The starting design was a 94-residue helical minibinder that lay across a set of strands and their connecting loops on aldose 1-epimerase from Rikenellaceae. Nothing was measured: all structures and effects on binding were predicted by a model.

Target sequence: MTMVRIEQHVWGMTPEGEAIILYTLRNDRGAEVRLSNYGAAIVAAVMPDREGRMADVVLGYKHPEGYFHDGAAAGKSVGRCANRIAFGRMTVEGEEYALEVNNGQNHLHGGTNNFANRVWESRVETNRVVMSLLSEDGDQGYPGELCVEAVFDFDDDCSLEITYRARTDRTTVVNLTNHVYFNLAGDGSGSVLDHELRLNASQALEMNERQIPTGRLLDVAGTPQDFRDYRPFRPGIDAEFNHIRDFKGYDHPFVIDGWRPNILGEVGCLRDPRSGRCVEVLSSQPSVMIYTGNWLAGGCPETKTGGRYADYDGVAVECQNYPDAVNHPEFPSPLLRPGETYCQKIVFRFGNC

Starting binder sequence: MYFNLSQEDVKYVLEIQRLFFELKIDRKFKKKGSDGERDEELALLREMMRRINEIRRRGGSEEEYEKLREYFEEKGMAEEFDRLYNVFFPNPQH

Backbone model:
Amino acid sequence: MTMVRIEQHVWGMTPEGEAIILYTLRNDRGAEVRLSNYGAAIVAAVMPDREGRMADVVLGYKHPEGYFHDGAAAGKSVGRCANRIAFGRMTVEGEEYALEVNNGQNHLHGGTNNFANRVWESRVETNRVVMSLLSEDGDQGYPGELCVEAVFDFDDDCSLEITYRARTDRTTVVNLTNHVYFNLAGDGSGSVLDHELRLNASQALEMNERQIPTGRLLDVAGTPQDFRDYRPFRPGIDAEFNHIRDFKGYDHPFVIDGWRPNILGEVGCLRDPRSGRCVEVLSSQPSVMIYTGNWLAGGCPETKTGGRYADYDGVAVECQNYPDAVNHPEFPSPLLRPGETYCQKIVFRFGNC
Amino acid sequence: MYFNLSQEDVKYVLEIQRLFFELKIDRKFKKKGSDGERDEELALLREMMRRINEIRRRGGSEEEYEKLREYFEEKGMAEEFDRLYNVFFPNPQH
């Protein structure tokens, strides 16, 4: 059985005196992942290139305080509902809810004070890190008490598995993801537009100008969103297709082919041809958001390398339910009822290819 | 960069935070106030962490420290205060 070594340290404190912990998980290959209970976050992922040289391949900040005012939600667990709910309006079991409008005309990522800006309870269990959060009834406008658990498991094959579990006392909306950004050439090394993506996705969601799904699915064949074979981001970044140009790049949900509820399936793989590093992605979620970091400049504090992020310095790969699903009965339901258990997995397998 | 604490002290901080979380869960799934003495003690520990951290962040006077220590001593929690103070000021070497 794989034996990952886990160290834990007090990394910082919130003004309220809550300890911010940094967990370092090291495997027998010398690779490591660093996690924090602030936002249940992936802070670092140190992985070898094809010549064995180690680099940190995820975006993150130098100091715990940088996470308090983070415009990018780098590496953080987002909730209750990832991505947008149109106009901040939803109906759950006949009751209308008005959620904070915090992004243009829409509600984004669960609101300004969402799960990414919370101190989670955290502990080491067996050979993994478990983080827990209680989201009270009315939290950011959402109904019901929600108990949330994020379980992080890193192994000797350089696989990081995140399991999100949740239970509620009233019907509510839940769509949890991790907002990790990858730069497989190394954090702070520049643009990811020459990274190559392959997705198990023959369809993508059609988006309107407000970054809300229209309800229609688009066939990706022959379009700038056709990632069924490895393709760099750069050629499509300014395309007049599905509002890519309007969004300054990709910020788009793709439908995972062959998805079935509660089944871990292939999502795709991101690779950096220069270093040889790649990350294979698997998930039980029906979609993946691909966001090429179009708006990183100006919204991020000091990075782990001492600088500031520019646009396109990382690509987010967010396995989640469809954006705005609560307002689209044709999409997989985002509802969680009392007695049900929400359980979704996201797997990042780091390698060289 | 992180605080240079013993692993025993890190575990102590984590235990306190686990107890706060369990208290929140108990309020949702158990009879409220079934052990009011324990709940008061946990509330004092939370206040203690917040107030010591405030002194750490802004730099407090020796007088502020002594008054804060006396306050918790009167609550029967001087030992907890001294330990948590050491957690927040674990290596003031310069």

The binder's N-terminal loop ran beside target residues H9 to M13, with a backbone hydrogen bond between binder F3 and target V10. Helix 1 stretched from target Q8, past A19 and I21, to E145 and C147. Helix 2 met the target's turn around E16 and G17, and F88 of helix 4 rested against target M13. This design served as the current lead until a variant surpassed it.

The first variant, Q to Y at position 17 with R to Y at position 27, was predicted to bind far more weakly than the current lead. In helix 1, Q17 had lain against target A19 and hydrogen-bonded to its backbone, while R27 had no lasting contact. The variant could not be placed reliably on the target. A bulky ring may have been a poor substitute for the amide at position 17, though the replacements were not tried separately.

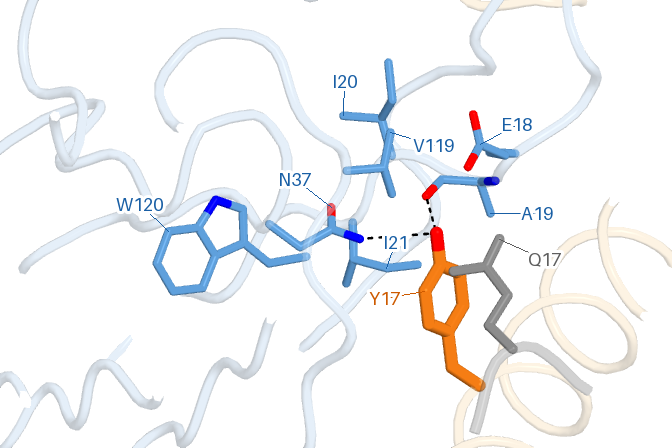
Q to Y at binder position 17 near target A19, I21 and N37, with the old side chain gray, the new one orange and target residues blue. Dashes in these pictures mark polar contacts in a single prediction; the description keeps to bonds found in a majority of the models.

With M to L at position 1 and F to A at position 21, predicted binding came out far worse than for the current lead. Binder M1 had bonded to target W11 through its backbone, which leucine could also offer. F21, in helix 1, had covered target E121, S132 and L133, a patch too broad for a methyl group. Losing the ring was therefore the likelier cause, but no dependable bound arrangement emerged to confirm it.

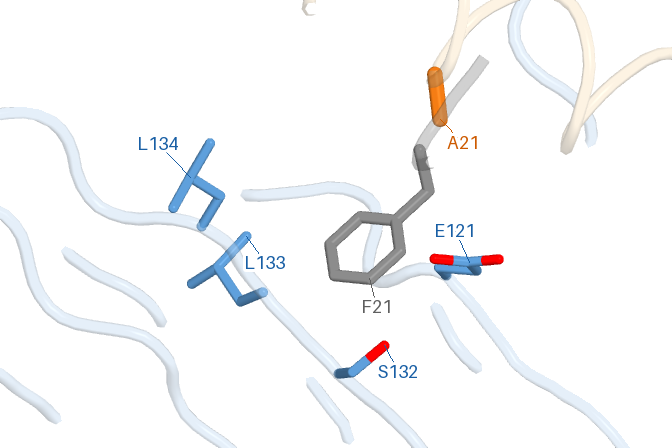
F to A at binder position 21, with target E121, S132, L133 and L134.

It was R to L at position 57 that came next, and predicted binding improved greatly. This helix 2 arginine had made no consistent contact, and the leucine only grazed target P15. Nearby, binder N53 gained a hydrogen bond to the backbone of target P15 while leaving M13, and binder F88 reached target G17. The salt bridge from binder K28 to target E145 was lost. Leucine's own contact seemed too slight to explain the gain, so it may have helped helix 2 settle against the turn. This variant became the current lead.

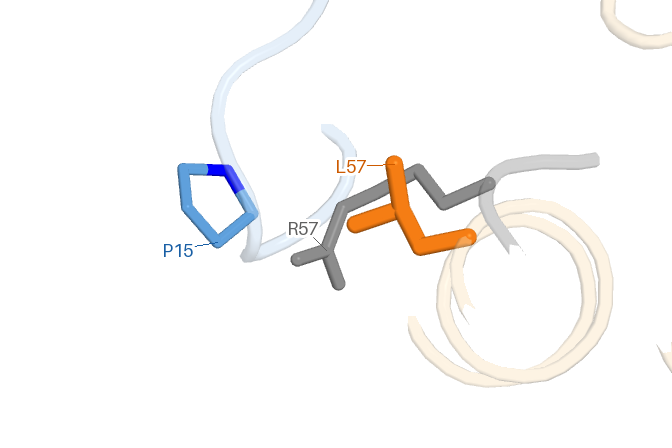
R to L at binder position 57, beside target P15.

Y to T at position 2, set against the current lead, gave weaker predicted binding. In the N-terminal loop, the tyrosine had leaned on target H9 and W11, whereas threonine kept no regular contact. Binder F3 also lost its backbone hydrogen bond to target V10 and its contact with W11, suggesting that the tyrosine had helped hold the loop along the strand.

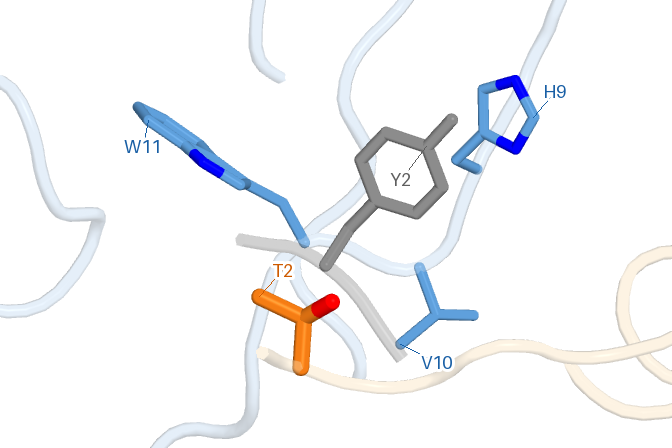
Y to T at binder position 2, with target H9, V10 and W11.

For N to T at position 53, with the current lead as reference, the computed result was far worse. From helix 2, N53 had hydrogen-bonded to the backbone of target T14 and P15 and sat against G17. Threonine met target M13 instead, and among other shifts binder F88 lost target G17. The shorter, branched side chain probably could not reach the backbone groups that the amide had served.

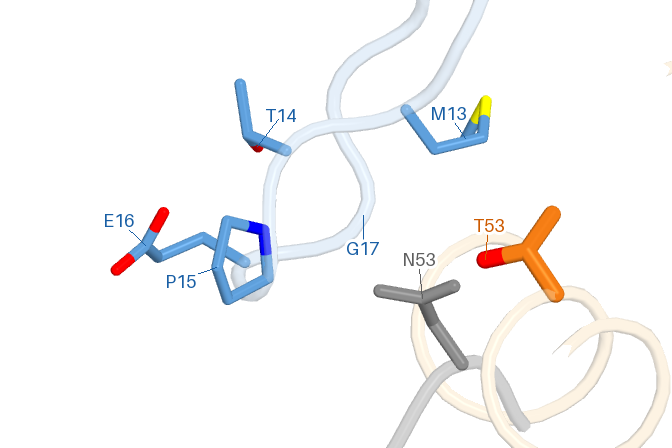
N to T at binder position 53, with target residues M13 to G17.

The next replacements were F to G at position 3 and F to Y at position 88, and modelled binding worsened sharply. Binder F3 had spanned target V10 to M13, and F88 had touched target M13 and G17. The variant had no trustworthy placement. Glycine removes the ring and loosens the backbone, a plausible way to unseat the loop, although this variant alone could not assign the blame.

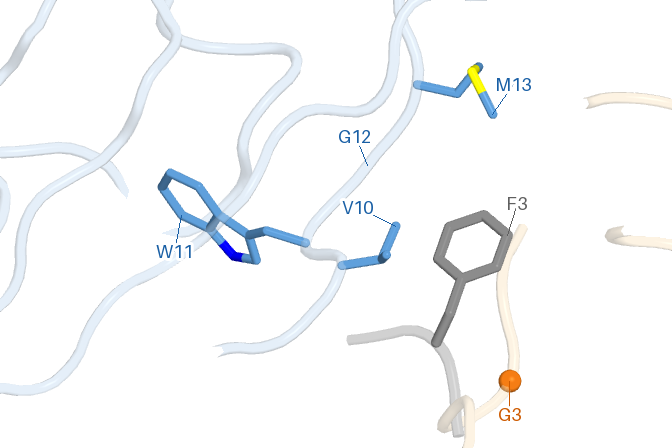
F to G at binder position 3, with target V10, W11, G12 and M13.

Y to H at position 2 was predicted to bind more weakly than the current lead. Where tyrosine had covered target H9 and W11, histidine only brushed W11. A new hydrogen bond from binder R46 to the backbone of target E16 evidently did not compensate. Together with the threonine result, this suggested that the site preferred tyrosine's larger surface to a smaller polar side chain, even an aromatic one.

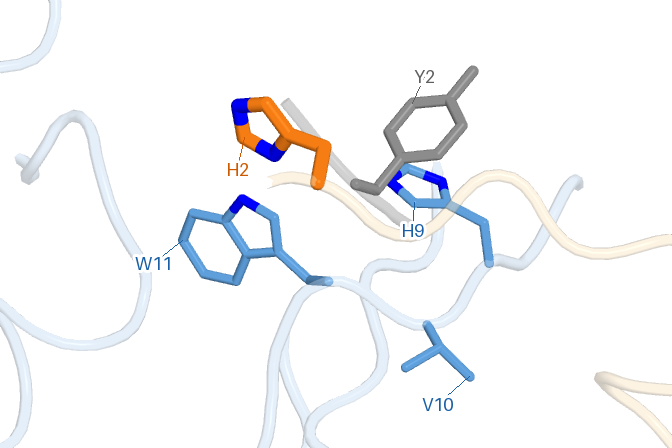
Y to H at binder position 2, with target H9, V10 and W11.

With V to L at position 13 and F to Q at position 29, the prediction was far worse than for the current lead. Both sat in helix 1. L13 made fuller contact with target A19 than valine had, but Q29 gave up the phenylalanine's contact with target C147 and found no other. Binder F3 also slipped from target W11. The missing hydrophobic ring was a reasonable suspect, though crowding by leucine could not be excluded.

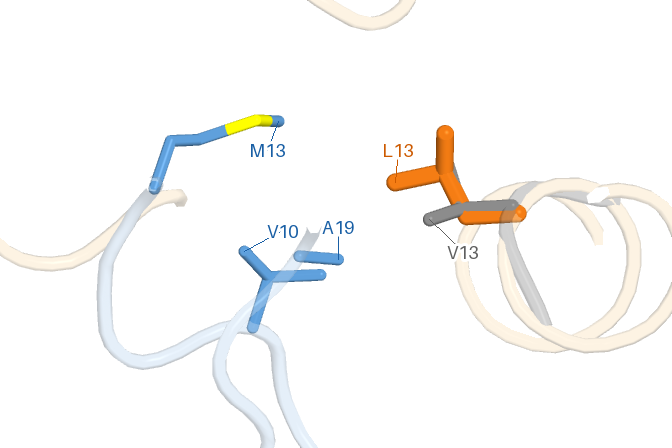
V to L at binder position 13, with target V10, M13 and A19.

It was K to Q at position 11, with F to Y at position 88, that followed, and predicted binding improved. In helix 1, K11 had scarcely reached target Q8, whereas Q11 hydrogen-bonded to it. Binder Y88 kept the ring's contacts with target M13 and G17 and added a hydrogen bond to the G17 backbone. Either bond could have helped. The result also pointed to glycine at position 3 as the trouble in the earlier variant containing Y88. Both replacements were carried into the current lead.

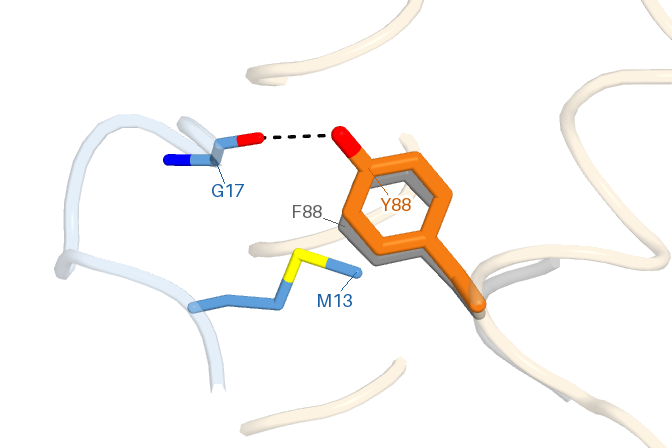
F to Y at binder position 88, with target M13 and G17.

L to I at position 14 with I to V at position 25, compared with the current lead, gave stronger predicted binding. These helix 1 positions kept their partners, target I21 and L134 respectively. Elsewhere, binder V10 reached target H9 and binder K24 formed a salt bridge with target E136, while binder K28 left target E145. The reshaped side chains may have let the helix seat a little differently, but neither could be credited alone. This variant became the current lead.

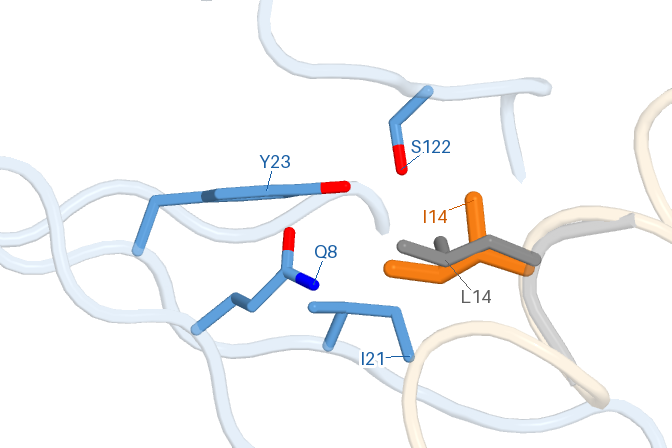
L to I at binder position 14, with target Q8, I21, Y23 and S122.

For L to N at position 5 and R to H at position 56, computed binding was far worse than for the current lead. In the N-terminal loop, N5 still touched target V10, but set a polar amide against a hydrophobic side chain. In helix 2, H56 lost the contact that the longer arginine had made with target M13. The salt bridge from binder K24 to target E136 also disappeared, as did the contact of binder F3 with target W11. Either replacement could have been responsible.

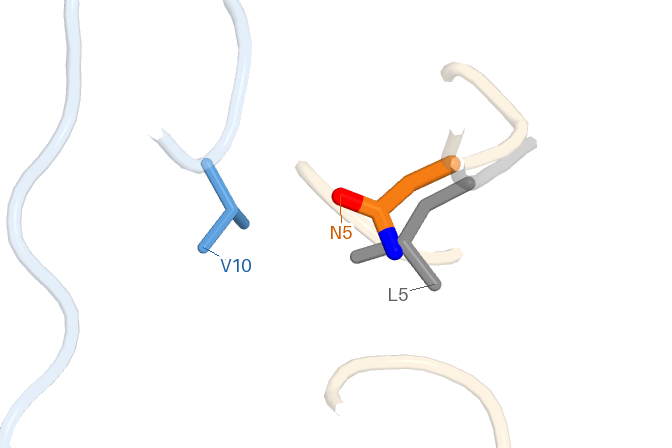
L to N at binder position 5, beside target V10.

The replacements examined next were Q to V at position 11 and R to N at position 46, and predicted binding worsened. Valine could not keep the hydrogen bond to target Q8, and N46 in helix 2 lost arginine's faint contact with target E18. Binder N53 lost its bond to target T14, although binder R56 gained one there and binder Q17 gained one to target N37. The loss at position 11 offered the simplest explanation, but the scattered shifts left the cause uncertain.

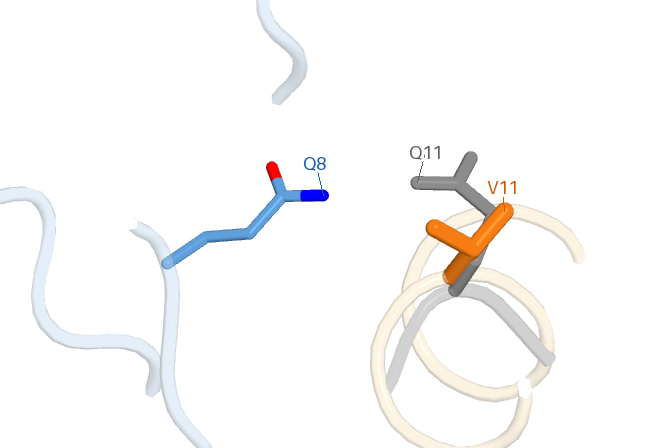
Q to V at binder position 11, beside target Q8.

Q to Y at position 11 with Q to I at position 17 was predicted to bind far more weakly than the current lead. The glutamines had hydrogen-bonded to target Q8 and the backbone of target A19, respectively, and without them no convincing complex was obtained. Isoleucine's side chain cannot form hydrogen bonds, and tyrosine has a very different reach. Both variants that replaced Q17 lacked a reliable placement, which suggested a role for its amide, though neither changed it alone.

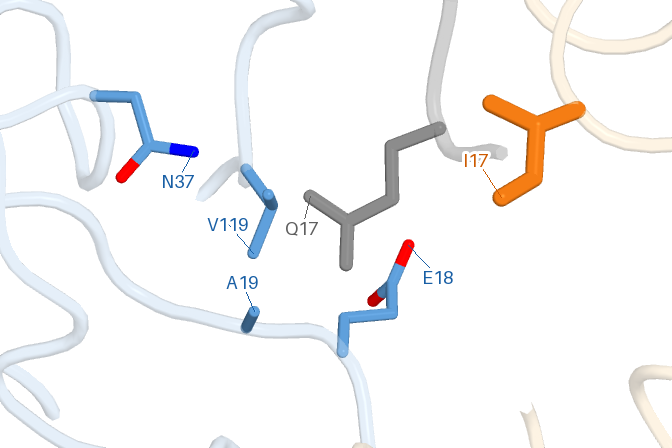
Q to I at binder position 17, with the variant laid onto the earlier design's pose near target E18, A19, N37 and V119.

The best design overall carried K to Q at position 11, L to I at position 14, I to V at position 25, R to L at position 57 and F to Y at position 88. It was predicted to bind far better than the starting design, and its interface was modelled with confidence.

Final binder sequence: MYFNLSQEDVQYVIEIQRLFFELKVDRKFKKKGSDGERDEELALLREMMRRINEIRLRGGSEEEYEKLREYFEEKGMAEEFDRLYNVYFPNPQH

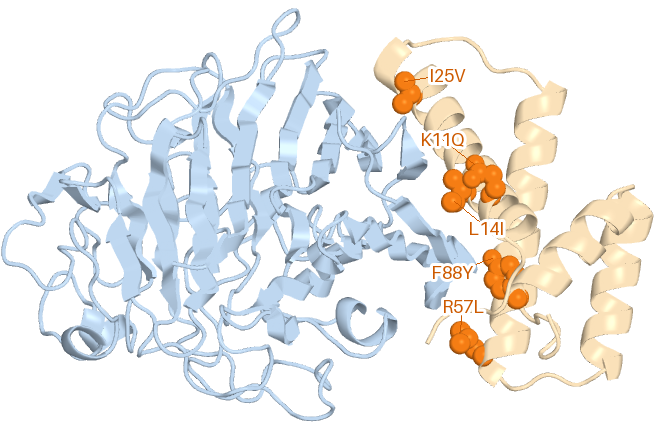
The whole final complex, with the target pale blue, the binder pale orange and the side chains that differ from the start as orange spheres.

The predictions favored large aromatic side chains across this target's strands: binder Y2 and F3 along target H9 to M13, F21 over target E121 and S132 to L134, and F29 near target C147. They also favored well-placed hydrogen bonds, from binder N53 to the backbone of target T14 and P15, Q17 to the backbone of target A19, Q11 to target Q8, and Y88 to the backbone of target G17. Aliphatic side chains suited binder positions 5, 14, 25 and 57, and the long R56 reached target M13. In the final model, binder K24 and K28 paired with target E136, and binder K31 with target E145 and D169, although these lysines were never varied.

Only the preferences for Y2, N53 and L57 rested on single replacements, with the others inferred from pairs. The predictions argued against shrinking the contacting rings, making hydrophobic contacts polar, or trading the hydrogen-bonding amides for branched or bulky side chains.